# A nanobody against a DUF1579 domain-containing protein

The target was a DUF1579 domain-containing protein from Alphaproteobacteria.

Target sequence: MLMTLTLIAALQTAPVAPPAPIDCSDPDHRAFDFWLGDWDVRQTGSEAVVAHSVISSTAGGCAIEEDYRQTVGPGGAPLTYHGVSFSVFDARRGEVWRQFYIDSGGGVTVFEGGVGDGAMVLVASGQPGAMQRMTVAAQADGSVRQQGESSTDGGATWTPGYDFTYRRR

Starting nanobody, numbered sequentially along the chain: QVQLQESGGGLVQAGGSLRLSCAASGFTFSRYWMGWYRQAPGKEREFVAWITNGGDTNYADSVKGRFTISRDNAKNTVYLQMNSLKPEDTAVYYCARFEFQAYMLKFYWGQGTQVTVSS

Predicted structure:
Amino acid sequence: MLMTLTLIAALQTAPVAPPAPIDCSDPDHRAFDFWLGDWDVRQTGSEAVVAHSVISSTAGGCAIEEDYRQTVGPGGAPLTYHGVSFSVFDARRGEVWRQFYIDSGGGVTVFEGGVGDGAMVLVASGQPGAMQRMTVAAQADGSVRQQGESSTDGGATWTPGYDFTYRRR
Amino acid sequence: QVQLQESGGGLVQAGGSLRLSCAASGFTFSRYWMGWYRQAPGKEREFVAWITNGGDTNYADSVKGRFTISRDNAKNTVYLQMNSLKPEDTAVYYCARFEFQAYMLKFYWGQGTQVTVSS
Repeated sequence: MLMTLTLIAALQTAPVAPPAPIDCSDPDHRAFDFWLGDWDVRQTGSEAVVAHSVISSTAGGCAIEEDYRQTVGPGGAPLTYHGVSFSVFDARRGEVWRQFYIDSGGGVTVFEGGVGDGAMVLVASGQPGAMQRMTVAAQADGSVRQQGESSTDGGATWTPGYDFTYRRR
Repeated sequence: QVQLQESGGGLVQAGGSLRLSCAASGFTFSRYWMGWYRQAPGKEREFVAWITNGGDTNYADSVKGRFTISRDNAKNTVYLQMNSLKPEDTAVYYCARFEFQAYMLKFYWGQGTQVTVSS
């Protein structure tokens, strides 16, 4: 008696067909798989290791997780920096890649973008005119190049921030 | 606007001491890492010391044991106590605020203060 009244109230809304299941094994979801690995991170053009990164598949293949730990900063300064992120292909909301990046400085950065010309390009916006752009590209030798740039003029000009080469341990 | 103003530089004899100060404004000082860098003529700017928001410190090998970084969060000020000064410590000293933003270490620099160590 009481359970049937609850079901009758739910039936007053028009039935909405469930969205089709997302197949996270499809090519769109695998487009960033070149980033997966256990990596030593170096300044591009240098043998000096500045960080270690572990990048793995999670959430049943629907997300890519990075655990990034940097111990050497600019000028060789000692550093303790820990960043974590989740990257997902958002098939239902624009068919774009999103990355949520959180770090030991308490920062939260949300990137959006996609793959084009053999690279993942992700852009985050913050304060008016402030932007970051991250470009992650597989290299012919099996390494991955990851470059960061910043803008203070809404993307009209970009200043180099970092240039890393990920090499398999 | 982030503002960093150094003071306390000057001329000192080798073996002497100086204390640099950096007054900060335009941000919540107690939340940020602060540091000191220096630049001698014709050389790149080099790391001297930094202090975390929690008070942990790190030093370049060339100054370890002679220099001490400290902060006073009530006064929004970071200090560099420089003891046993050497001629090679001669440089412009810059106060810095550090900021991390998704792999990117950003610096906000002061105007610099000259330290000259004579033999």

All structures and effects on binding described here were computed, not measured, and may be mistaken.

## The CDR3 loop and neighbouring CDR2

The variant F100W/A102W/Y103D was predicted to bind far worse than the starting design. In the binder's CDR3, Tyr103 had hydrogen-bonded to target Glu66 and Gln146 amid aromatic side chains. Aspartate there would put a negative charge near Glu66, while the tryptophans may have crowded the loop. The variant could not be placed reliably, so these explanations remained inferences.

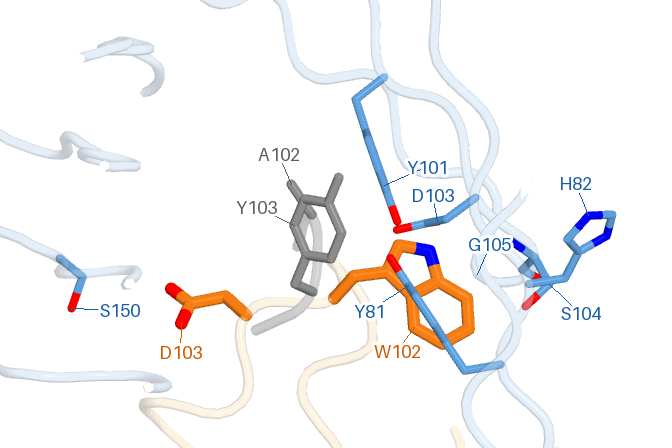
A102W and Y103D are laid onto the earlier pose near target Tyr81 and Tyr101, with old side chains gray, new ones orange and target residues blue. These views use one predicted model apiece and draw its polar contacts as dashes; the text follows the consensus of the predictions, so the two can differ.

Q101H left predicted affinity about the same and was not kept. Histidine preserved the binder's backbone hydrogen bond to target Gln132 but lost glutamine's packing against that residue, which suggested that the packing mattered little.

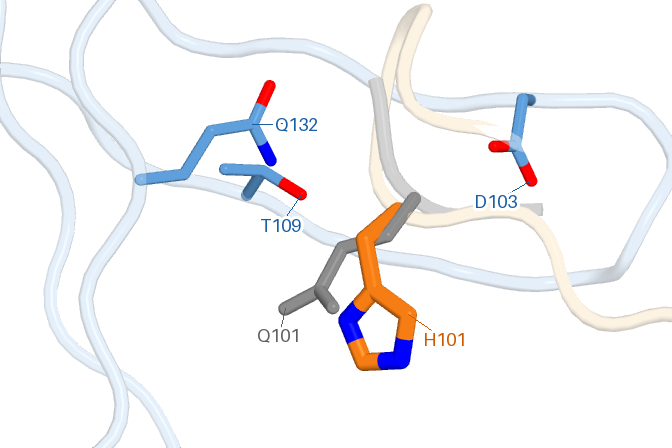
Q101H is shown with target Asp103, Thr109 and Gln132.

A102I also made little difference to predicted binding. Like alanine, isoleucine lay against target Tyr101, Thr109 and Phe111, so this largely nonpolar patch accepted a bigger side chain. New framework hydrogen bonds came with lost contacts at binder Gln101 and Met104, and alanine stayed.

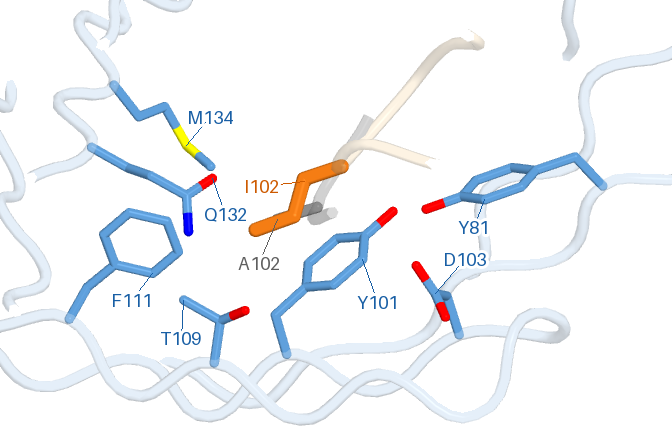
A102I is shown with target Tyr101, Thr109 and Phe111.

With N58Y/F100V/Q101R, predicted affinity fell sharply. Binder Asn58 in CDR2 had rested on target Pro78, and binder Phe100 on target Leu79 and Tyr81. Valine offered less surface than the phenyl ring, while arginine added length and charge, but no dependable structure emerged and no single edit could be blamed.

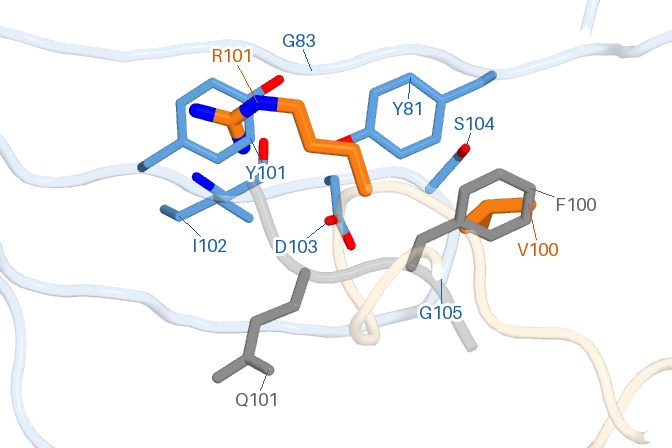
Q101R and F100V are laid onto the earlier pose near target Tyr81, Tyr101 and Asp103.

Q101T/Y103M/M104S was likewise predicted to bind far worse, and its binding geometry was uncertain. Methionine could supply neither the ring that binder Tyr103 had set against target Tyr68, Tyr101 and Tyr162 nor its hydroxyl. That loss was a plausible cause, although the neighbouring edits may have contributed.

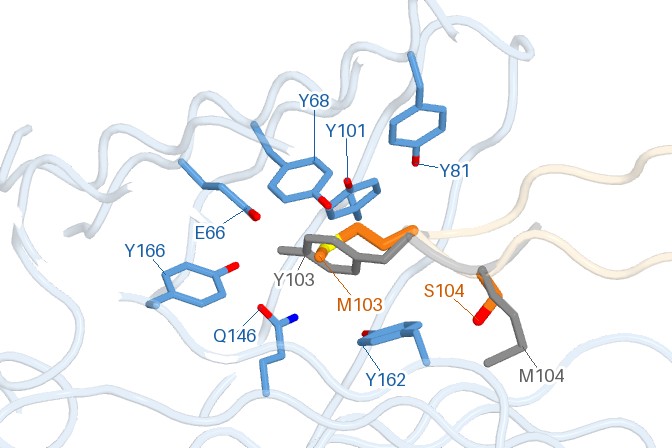
Y103M and M104S are shown with target Glu66, Tyr68 and Tyr162.

W50Q/Y103H was predicted to bind about as well as the starting design, which remained the incumbent. In CDR2, Gln50 kept the hydrogen bond to the backbone of target Pro78 but lost tryptophan's packing. Binder His103 hydrogen-bonded to target Glu66, Tyr101 and Gln146 and still nestled among the tyrosines. A different polar aromatic ring thus appeared able to serve this pocket.

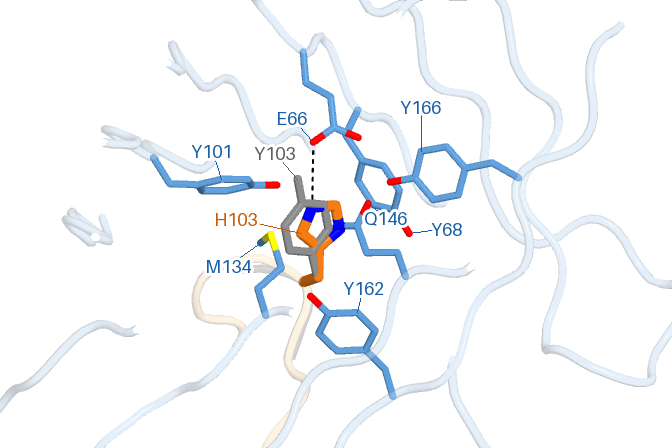
Y103H is shown with target Glu66, Tyr101, Gln146 and Tyr162.

## The flanks of the tyrosine pocket

M104G raised predicted affinity and became the incumbent. Binder Met104 had lain against target residues 148 to 150, Gly161 and Tyr162, whereas glycine only grazed target Gln70 and Tyr81. Binder Gln101 and Ala102 lost some contact, but framework Tyr37 and Phe47 gained hydrogen bonds to the backbone of target Pro74 and Gly75. Those bonds had also appeared with A102I, without benefit, so they were an incomplete explanation. Glycine may have eased crowding or backbone strain in the loop.

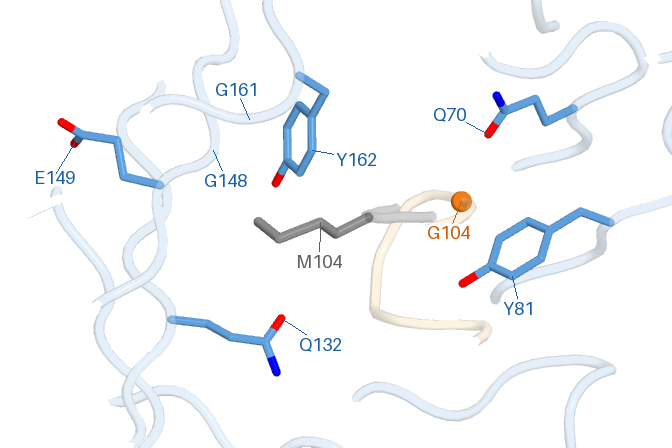
M104G is shown with target Gln70, Tyr81, Gly161 and Tyr162.

Predicted affinity dropped steeply when L105R was added to the new incumbent. Binder Leu105 had made nonpolar contact with target Pro74 and Leu79, and the arginine variant had no trustworthy placement. Since the edit stood alone, it suggested that a long, charged side chain was poorly suited to this hydrophobic surface.

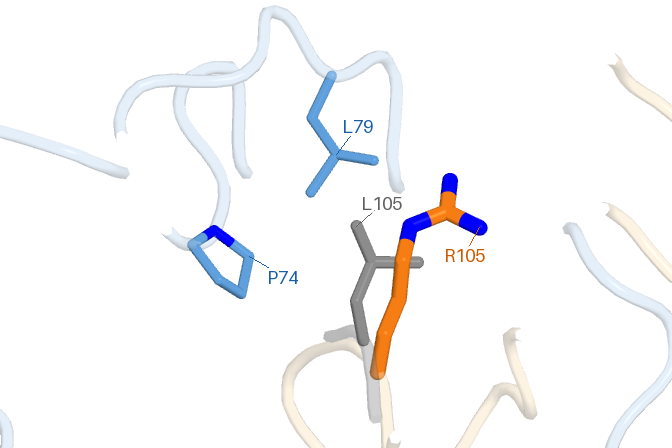
L105R is shown with target Pro74 and Leu79.

R31K/A102P was predicted to bind better, and both edits were carried forward. Binder position 31, in CDR1, made no lasting contact before or after. Pro102 kept alanine's contacts with target Tyr101 and Phe111 and regained Thr109, which had been lost with M104G. Proline may have filled the patch while stiffening the loop, but its effect was not separated from that of R31K.

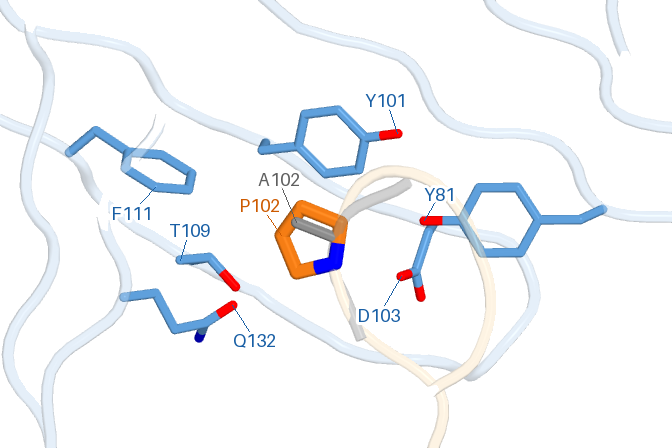
A102P is shown with target Tyr101, Thr109 and Phe111.

P102A/Y103F/G104D brought a large fall in predicted affinity. Binder Phe103 touched the same pocket residues as tyrosine, but the hydrogen bonds to target Glu66 and Gln146 disappeared, as did the backbone bonds to target Tyr81 and Tyr101. Binder Ala102 no longer reached target Thr109, and Asp104 lay against target Gly161 and Tyr162. Leaving buried polar groups without a partner was probably costly, though losing the loop's proline and glycine could also have mattered.

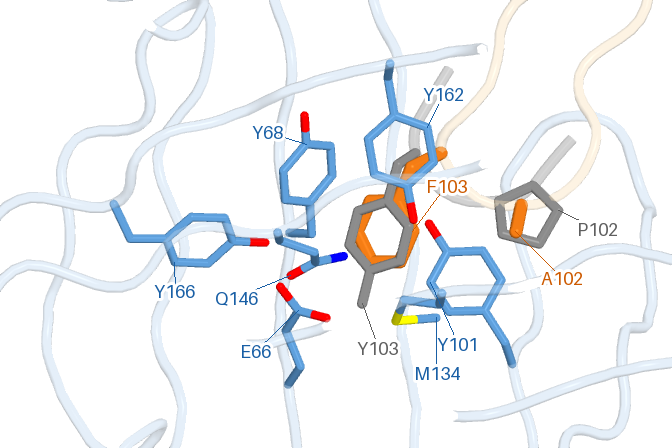
Y103F and P102A are shown with target Glu66, Tyr68, Gln146 and Tyr162.

## CDR2 and the rim of the interface

G54S left predicted binding essentially unchanged and was not retained. Neither glycine nor serine at this CDR2 position engaged the target consistently, so the added hydroxyl had no evident partner across the interface.

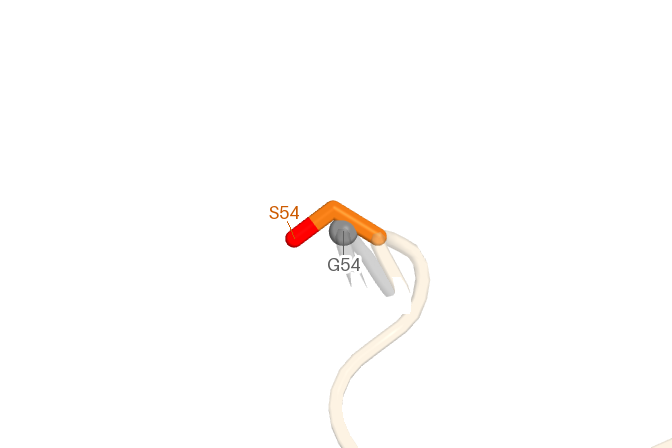
G54S is shown with no target residue close enough to be drawn.

Predicted affinity also held level with N58E, and the incumbent stood. Glutamate leaned on target Pro78 as asparagine had, a contact apparently indifferent to the added charge.

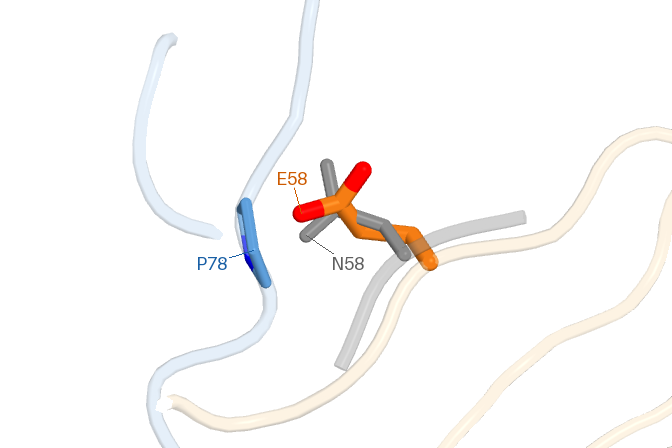
N58E is shown beside target Pro78.

With W33R/N58E/F98I, predicted affinity rose, and the variant replaced the incumbent. Binder positions 33 in CDR1 and 98 in CDR3 had no persistent target contact in either design, while Glu58 still met target Pro78. Binder Trp50 gained packing against target Ala77, and binder Tyr37 and Leu105 lost theirs against target Pro74. These contacts did not explain the gain. Because N58E alone had been neutral, the other edits probably contributed, perhaps by reshaping the loops.

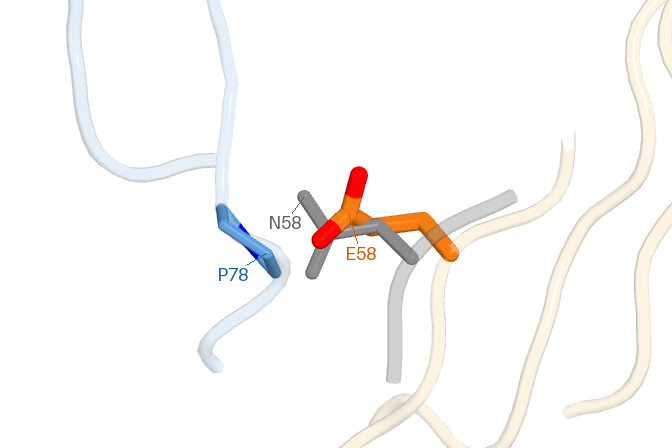
N58E, as part of W33R/N58E/F98I, is shown beside target Pro78.

## The tip of CDR3

Y103V/G104L was predicted to bind far worse than this incumbent and yielded no reliable complex. Valine lacked both the reach and the polarity to engage target Glu66 and Gln146, and leucine restored bulk where its removal had helped. Either change could have been responsible.

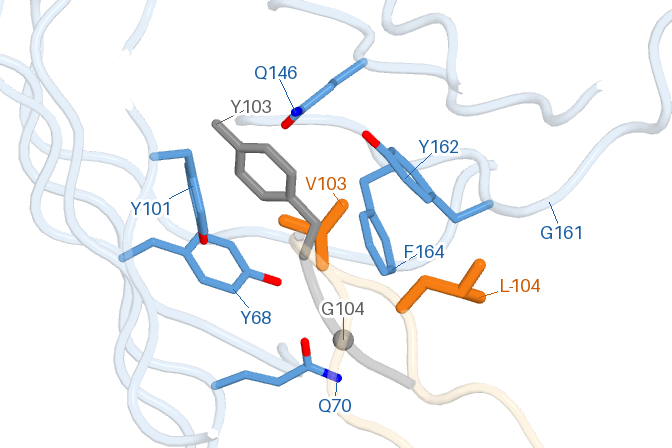
Y103V and G104L are shown with target Tyr68, Gln70, Gln146 and Tyr162.

For Y103D/G104D/F107Y, predicted affinity again fell a long way. The aspartates removed the binder's pocket-filling ring and brought negative charge toward target Glu66. Binder Phe107 had rested on target Pro74, but without a credible structure or a separate variant, the effect of its new hydroxyl remained unknown.

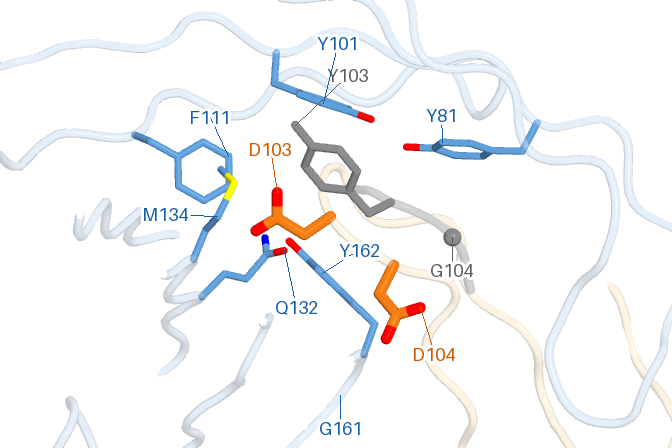
Y103D and G104D are laid onto the earlier pose near target Tyr81, Tyr101, Met134 and Tyr162.

## The interface as a whole

The best design carried R31K/W33R/N58E/F98I/A102P/M104G. It was predicted to bind far better than the start, and its interface was modelled with confidence.

Final sequence: QVQLQESGGGLVQAGGSLRLSCAASGFTFSKYRMGWYRQAPGKEREFVAWITNGGDTEYADSVKGRFTISRDNAKNTVYLQMNSLKPEDTAVYYCARIEFQPYGLKFYWGQGTQVTVSS

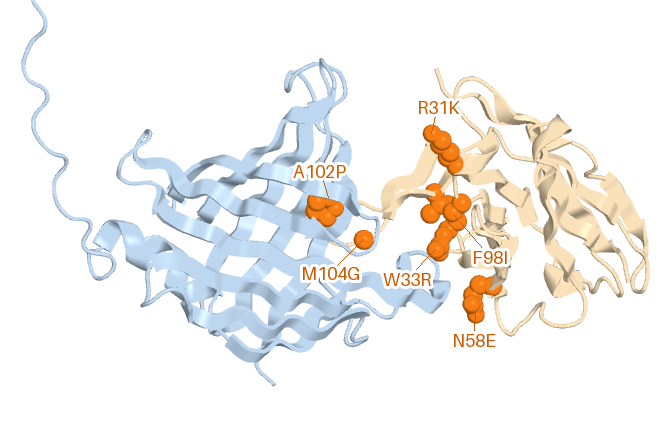
The final complex is shown with the target pale blue, the binder pale orange and the side chains that differ from the start as orange spheres.

The predictions favored a polar aromatic residue at binder position 103, tyrosine or possibly histidine, able to sit among the target's tyrosines while hydrogen-bonding to Glu66 and Gln146. Beside it they favored glycine at 104 and, less certainly, proline at 102 against target Tyr101, Thr109 and Phe111.

Hydrophobic binder residues supported this core: Phe100 lay on target Tyr81, Leu105 on Leu79 and Phe107 on Pro74. Binder Tyr37, Phe47 and Trp50 held the target stretch from Pro74 to Leu79 through packing and hydrogen bonds to its backbone, while binder positions 54 and 58 tolerated polar substitutions.

The clearest single edit to avoid was arginine at 105. Every variant lacking a polar ring at 103, or phenylalanine at 100, was also predicted to bind far worse, although each of those carried other edits too.